# Mutating a nanobody against a bacterial thioredoxin family protein

The target was a bacterial thioredoxin family protein: MKVEVLGPGCKNCDDLYSNVLKAVEQAGLTGKVQVEKVEDIDYFIKMGVFSTPALVIDGQIVSTSRVLSADEVVEAFQGHGIC

The starting nanobody, numbered sequentially along its chain: EVQLVESGGGLVQPGGSLRLSCAASRFPFSDNPMNWVRQAPGKGLEWVSDISPDGRTRKYPDSVKGRFTISRDNAKNTLYLQMNSLRPEDTAVYYCAALLVIEEDGDEVARLYRGQGTLVTVSS

This is the structural model for those sequences.
């Protein structure tokens, strides 16, 4: 499973990334998922991401323009059936 | 505040050509990379091309490579897409777009700006 945080290297992007890492640990998924920060703007447009920060799980947009809490990210993991 | 206005769409037969234009204003057009994206009926947005600020670097997905050519005229603040050898699967609303980094609440945000779009229909 691939979890991507999209943004231009911003503070909110770093905050979302940190919350994703917390959520991975909270859900017991450490070492079972690949978490990446993505700054390539060509990728954002291809995915249909129109504002950042964005969270993408297995190629599907979960959120844009929000810094999800760790709890919200855990809910997103549950919606994808991975925990 | 960013303004992008697409034009040049229409009905064309397979194998035909169209040239799309995009008039840009209210942002530093020549300092920014520009993009074309499209949305076919019932589908999501598909990236079609990008071009660097100086126009020297142009990229295309395999689906249009060799058929479409992006270009820009920085003196006129205008972006172009030359579409050749058009196919029915190229039918879509085409949007001129810029992904701009803006400041919001003391932080940087990348936000995509696009116009209203111009419809291209490829049908026999």
């Amino acid at each position: 499973m691939k979890v991507e945080v999209l943004g231009p290297g911003c503070k909110n992007c770093d905050d979302l990334y940190s919350n994703v890492l917390k959520a991975v640990e909270q859900a017991g998924l450490t070492g079972k998922v690949q978490v990446e920060k993505v700054e390539d703007i060509d990728y954002f447009i291809k995915m249909g991401v129109f504002s950042t920060p964005a969270l993408v799980i297995d190629g599907q947009i979960v959120s844009t323009s929000r810094v999800l809490s760790a709890d919200e990210v855990v809910e997103a993991f549950q919606g994808h059936g991975i925990c | 505040e960013v303004q992008l206005v697409e034009s040049g769409g229409g009905l064309v037969q397979p194998g035909g050509s169209l040239r799309l234009s995009c008039a840009a204003s209210r942002f530093p057009f020549s300092d920014n990379p520009m993009n074309w994206v499209r949305q076919a009926p019932g589908k999501g947005l598909e990236w079609v091309s990008d071009i660097s600020p100086d126009g020297r670097t142009r990229k295309y997905p395999d689906s249009v490579k060799g058929r479409f050519t992006i270009s820009r005229d920085n003196a006129k603040n205008t972006l172009y897409l030359q579409m050749n050898s058009l196919r029915p699967e190229d039918t879509a609303v085409y949007y001129c777009a810029a992904l701009l980094v803006i400041e919001e609440d003391g932080d940087e945000v990348a936000r995509l700006y696009r116009g209203q779009g111009t419809l291209v229909t490829v049908s026999s």

Every structure and binding outcome here is a prediction from a modeled interface, not a measurement.

## 1. Leu112Arg

In the binder's CDR3 loop, Leu112 rested against target Ile45 and Phe50, sharing a backbone hydrogen bond with the latter. Against the starting design, our first incumbent, Leu112Arg lost on predicted affinity. The candidate could not be placed reliably, perhaps because a charge suited these hydrophobic neighbors poorly.

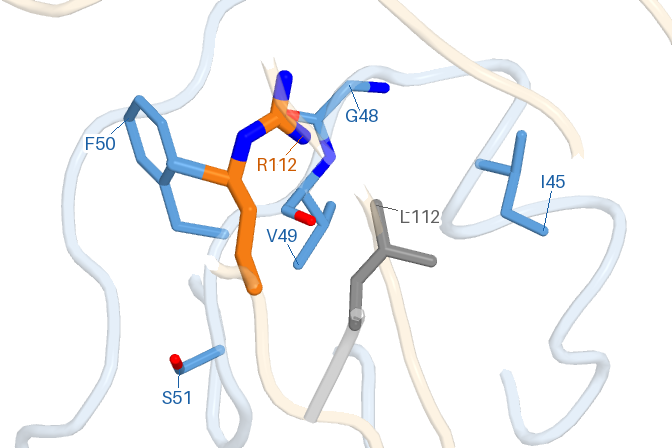
Leu112Arg, with the old side chain gray, the new one orange, and target residues including Ile45 and Phe50 blue. These views use one predicted model apiece and draw its polar contacts as dashes; the discussion ignores those that don't recur across predictions.

## 2. Ala110Phe

Ala110 in CDR3 touched target Pro8 and Thr52, hydrogen-bonding to Thr52 through its backbone. Put simply, Ala110Phe was predicted to make the binder stick less tightly. No dependable pose emerged; such a close backbone approach may have left no room for a ring.

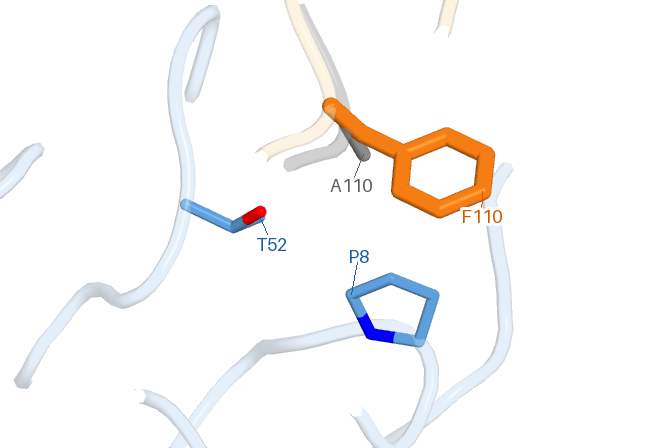
Ala110Phe beside target Pro8 and Thr52.

## 3. Arg111Glu

Arg111 in CDR3 only grazed target Phe50 and Ser51. With Arg111Glu, the complex was expected to form about as readily, and the incumbent stayed. Glutamate just brushed Phe50, suggesting that charge mattered little with so little contact.

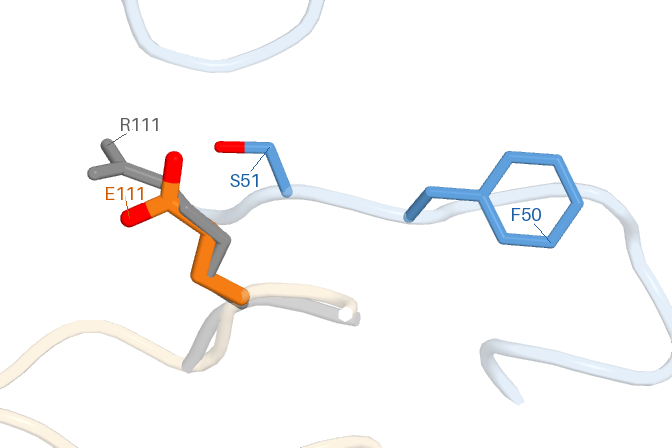
Arg111Glu near target Phe50 and Ser51.

## 4. Leu99Met

Leu99 in CDR3 lay against target Ile41 and Phe44. All told, the Leu99Met candidate was predicted to bind far more strongly, and it became the incumbent. Methionine contacted target Ile41, Ile45 and Phe50, its longer, unbranched chain probably following this hydrophobic surface better.

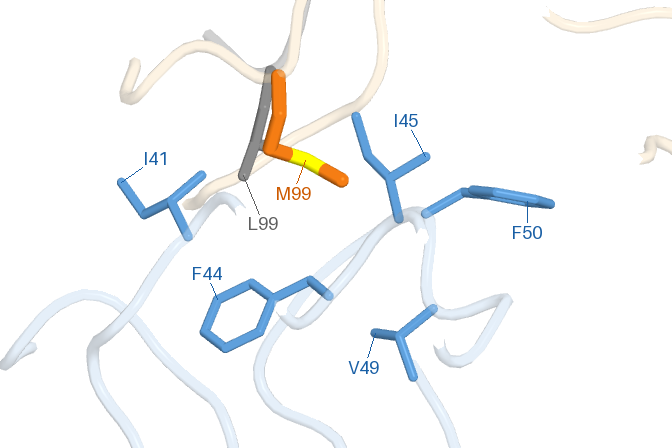
Leu99Met among target Ile41, Phe44, Ile45 and Phe50.

## 5. Asp107Trp

Asp107 in CDR3 nestled against target Cys10, Lys11 and Asn12, hydrogen-bonding to the Lys11 and Asn12 backbone and the Asn12 side chain. Against the incumbent, Asp107Trp lost heavily on predicted affinity. Its placement was uncertain. A small carboxylate suits the exposed backbone amides at the start of a helix, a role tryptophan presumably could not fill.

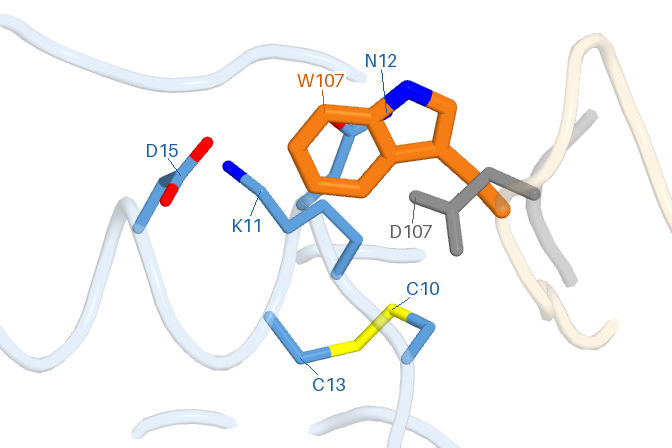
Asp107Trp laid onto the earlier design's pose, near target Cys10, Lys11 and Asn12.

## 6. Val101Phe

Val101 in CDR3 leaned on target Pro8. Put simply, Val101Phe made the modeled binder stick much less tightly. Phenylalanine still met Pro8, but the pose shifted. Binder Arg111 gained a hydrogen bond to target Ser51, while target Lys46 lost its contact with binder Trp47 and its salt bridge to binder Asp50. The ring was probably too bulky.

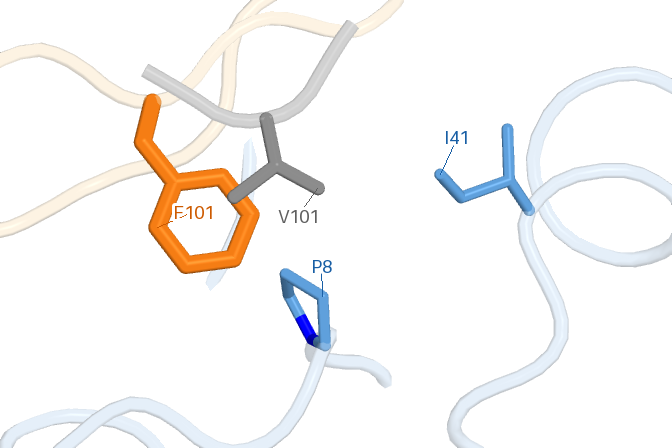
Val101Phe beside target Pro8 and Ile41.

## 7. Leu112Met

Binder Leu112 still sat against target Ile45 and Phe50. With Leu112Met, the complex was expected to form more readily, and the mutation joined Met99 in the incumbent. Methionine kept the same partners and the backbone hydrogen bond to Phe50. The contacts alone did not explain the gain, though a flexible nonpolar chain may have fitted more snugly.

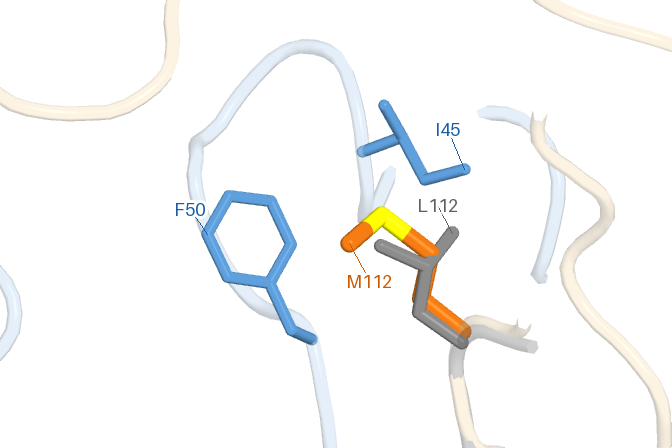
Leu112Met beside target Ile45 and Phe50.

## 8. Pro33Asn

Pro33 in the binder's CDR1 touched target Asp42. All told, the Pro33Asn candidate was predicted to bind more strongly, and it was carried forward. Asparagine touched the same residue without a new hydrogen bond. A polar neighbor may have suited the aspartate, or losing proline may have relaxed the loop.

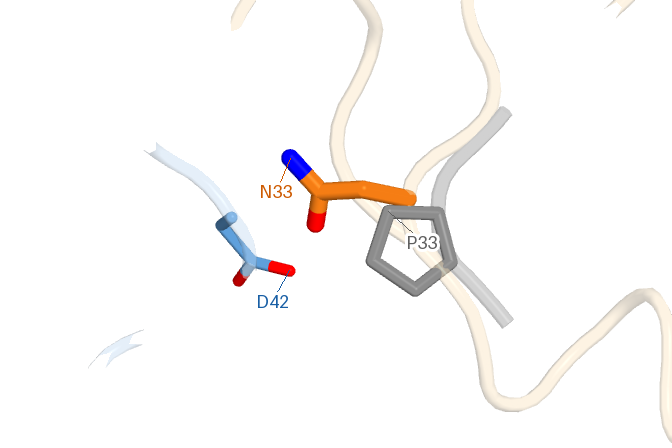
Pro33Asn next to target Asp42.

## 9. Asn35Tyr/Met112Leu

Asn35 in CDR1 contacted target Ile45, while binder Met112 contacted Ile45 and Phe50. Against the incumbent, Asn35Tyr/Met112Leu lost by a wide margin on computed affinity.

Tyr35 kept the Ile45 contact and hydrogen-bonded to target Asp42, as did binder Asn33. Leu112 held Phe50 but lost Ile45, and binder Val101 lost target Ile41. The new bonds apparently did not offset the disturbed packing, though this candidate alone could not separate the mutations' effects.

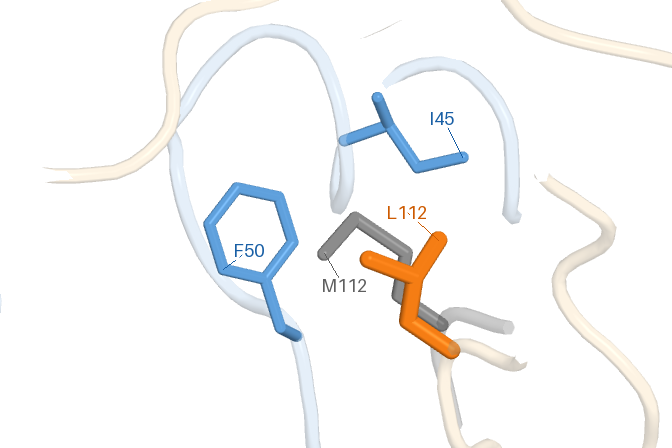
The pair's Met112Leu mutation beside target Ile45 and Phe50.

## 10. Asn35Met

This candidate changed only binder Asn35, the neighbor of target Ile45. Put simply, Asn35Met was predicted to loosen the binder's grip greatly. Methionine still touched Ile45, and binder Lys59 gained a salt bridge to target Asp42, but binder Asp50 also came near that negative charge. Binder Asn33, Met99 and Val101 lost touch with target Asp42, Phe44 and Ile41, respectively, suggesting that the mutation unsettled the surrounding interface.

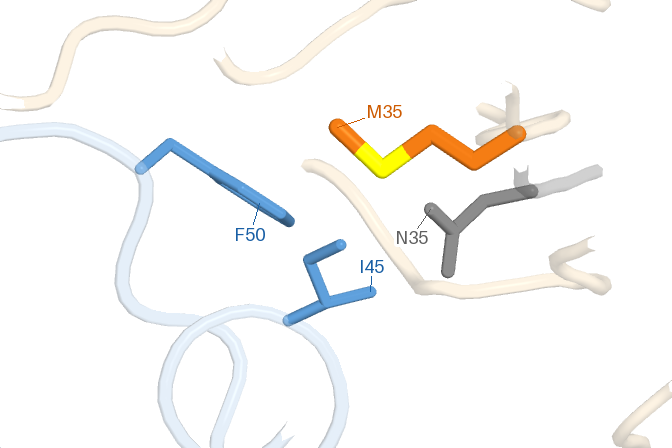
Asn35Met near target Ile45 and Phe50.

## 11. Met112Leu

Binder Met112, lying against target Ile45 and Phe50, now reverted to leucine on its own. With Met112Leu, the complex was expected to form less readily. Leucine preserved the local contacts, but binder Met99 lost target Phe44. The drop was smaller than with Asn35Tyr/Met112Leu, implying that tyrosine had added a cost there.

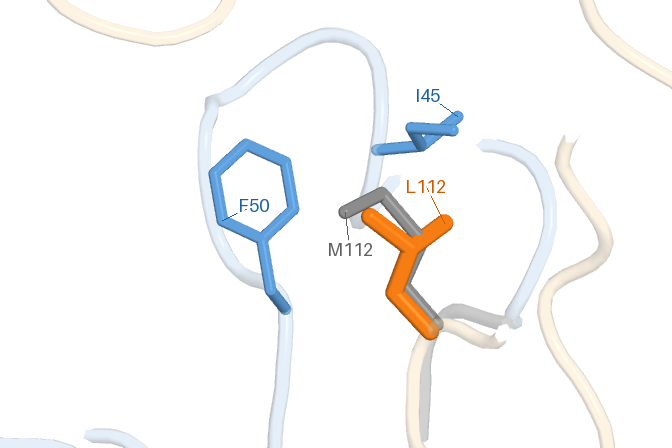
Met112Leu beside target Ile45 and Phe50.

## 12. Asn35Leu

Binder Asn35, against target Ile45, was exchanged for a nonpolar residue of similar shape. All told, the Asn35Leu candidate was predicted to bind far more weakly. Leucine retained Ile45, and binder Asp50 and Lys59 again approached target Asp42. Binder Asn33 lost its contact with Asp42, and binder Trp47 with target Lys46. Despite its hydrophobic neighbor, position 35 seemed to need something small and polar.

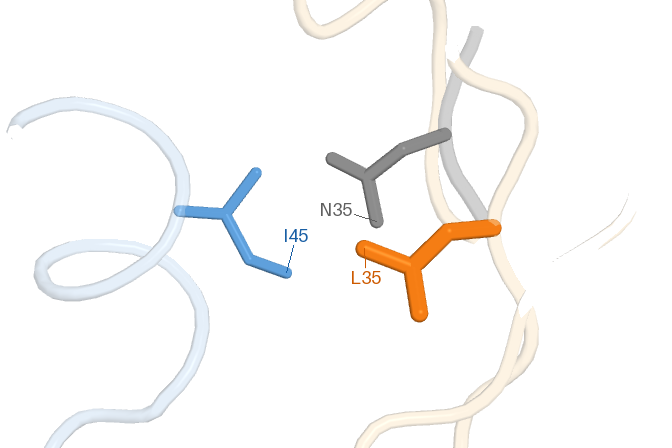
Asn35Leu next to target Ile45.

## 13. Asn33Arg

Binder Asn33 rested on target Asp42. Against the incumbent, Asn33Arg roughly tied on predicted affinity, so asparagine stayed. Arginine kept the contact and added a salt bridge, while binder Ala110 reached target Ile41. The cost of desolvating and ordering a long charged chain may have canceled those gains.

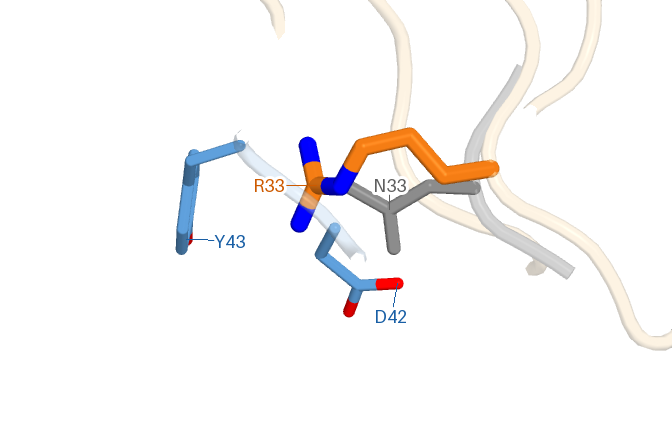
Asn33Arg near target Asp42 and Tyr43.

## 14. Met99Lys

Binder Met99 by now touched target Ile41, Phe44, Ile45 and Phe50. Put simply, Met99Lys was predicted to make the binder stick far less tightly. Modeling gave no trustworthy arrangement for the complex. Lysine is also long and flexible, so burying its charge in a hydrophobic patch was the likely problem.

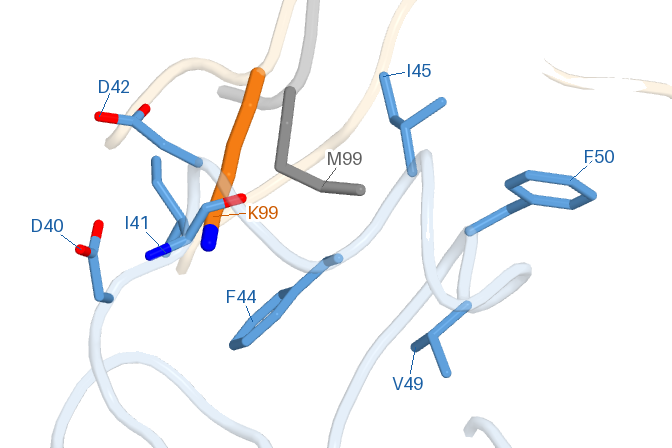
Met99Lys laid onto the earlier design's pose, among target Ile41, Phe44, Ile45 and Phe50.

## 15. Val101Tyr

Binder Val101 contacted target Pro8 and Ile41. With Val101Tyr, the complex was expected to form much less readily. Tyrosine kept both partners, so the contacts offered no explanation. Together with the phenylalanine result, however, the loss suggested a space too tight for aromatic rings.

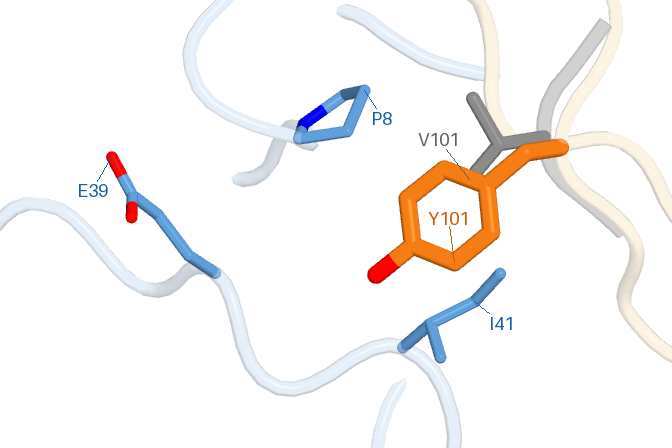
Val101Tyr near target Pro8, Glu39 and Ile41.

## 16. Lys59Asp/Glu108Arg

Lys59 in the binder's CDR2 sat near the like charge of target Lys46, while Glu108 in CDR3 skimmed target Pro8, Gly9 and Cys10. All told, the Lys59Asp/Glu108Arg candidate was predicted to bind more strongly, and it became the incumbent.

Asp59 replaced the likely repulsion with a salt bridge to Lys46. Arg108 lay against Pro8 and hydrogen-bonded to the backbone of Pro8 and Gly9. Either mutation, or both, could have supplied the gain.

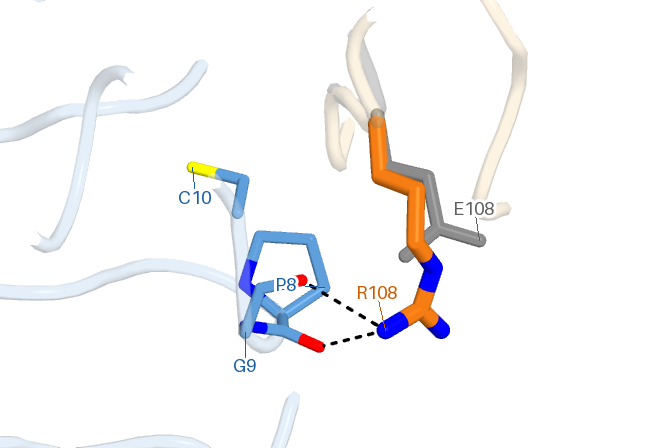
The pair's Glu108Arg mutation beside target Pro8, Gly9 and Cys10.

## 17. Asp50Asn/Ala97Val

Asp50 in CDR2 formed a salt bridge with target Lys46, and Ala97 in CDR3 scarcely reached target Ile45. Against the incumbent, Asp50Asn/Ala97Val lost badly on predicted affinity.

Asn50 gave up the bridge and only grazed target Asp42, while Val97 stayed at the fringe of Ile45. Binder Asn33 gained a hydrogen bond to Asp42, but binder Met112 lost Ile45. The missing charge was a plausible cause, though neither mutation was tested alone.

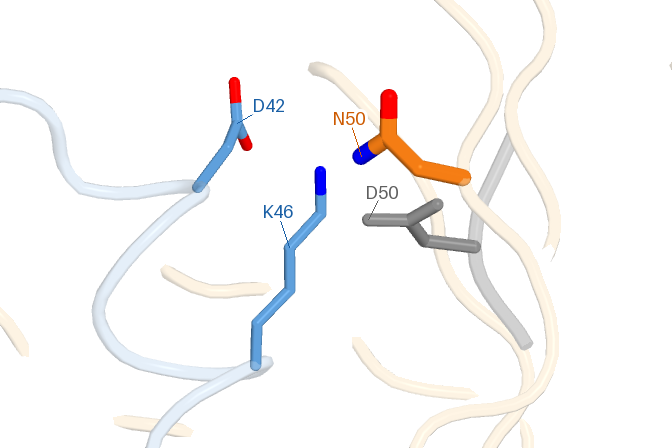
The pair's Asp50Asn mutation near target Asp42 and Lys46.

## What this target wants from a binder

The best design was candidate 16, which carried Pro33Asn/Lys59Asp/Leu99Met/Glu108Arg/Leu112Met. It was predicted to bind far more strongly than the start, with a confidently modeled interface.

Its sequence: EVQLVESGGGLVQPGGSLRLSCAASRFPFSDNNMNWVRQAPGKGLEWVSDISPDGRTRDYPDSVKGRFTISRDNAKNTLYLQMNSLRPEDTAVYYCAAMLVIEEDGDRVARMYRGQGTLVTVSS

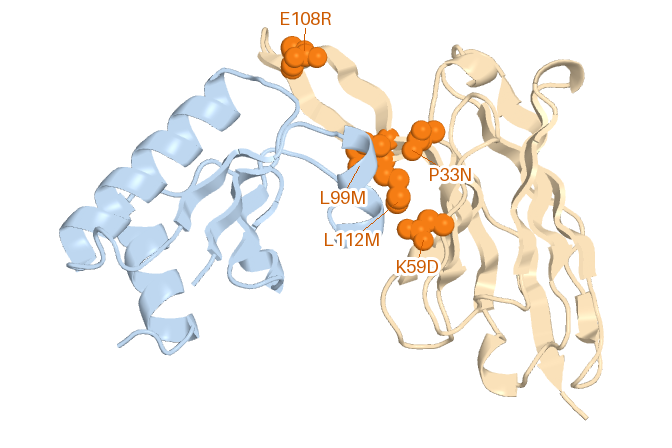
The final complex, with the target pale blue, the binder pale orange, and side chains that differ from the start as orange spheres.

The predictions favored flexible nonpolar side chains over target Ile41, Phe44, Ile45 and Phe50. Methionine did best at binder positions 99 and 112, with framework Leu45 and Trp47 also covering the patch. Compact binder residues Val101 and Ala110 suited target Pro8, and backbone hydrogen bonds tied binder positions 110 and 112 to target Thr52 and Phe50.

Around that core, the favored binder was polar: Asp107 at target Lys11 and Asn12, a small Asn35 beside target Ile45, and asparagine or arginine at position 33 facing target Asp42. Binder Asp50 and Asp59 near target Lys46, and binder Arg108 at the target's Pro8 and Gly9 backbone, were supported only by paired mutations.

The predictions argued against positive charge at binder positions 99 and 112, aromatic bulk at 101, 107 and 110, and larger or greasier residues at 35.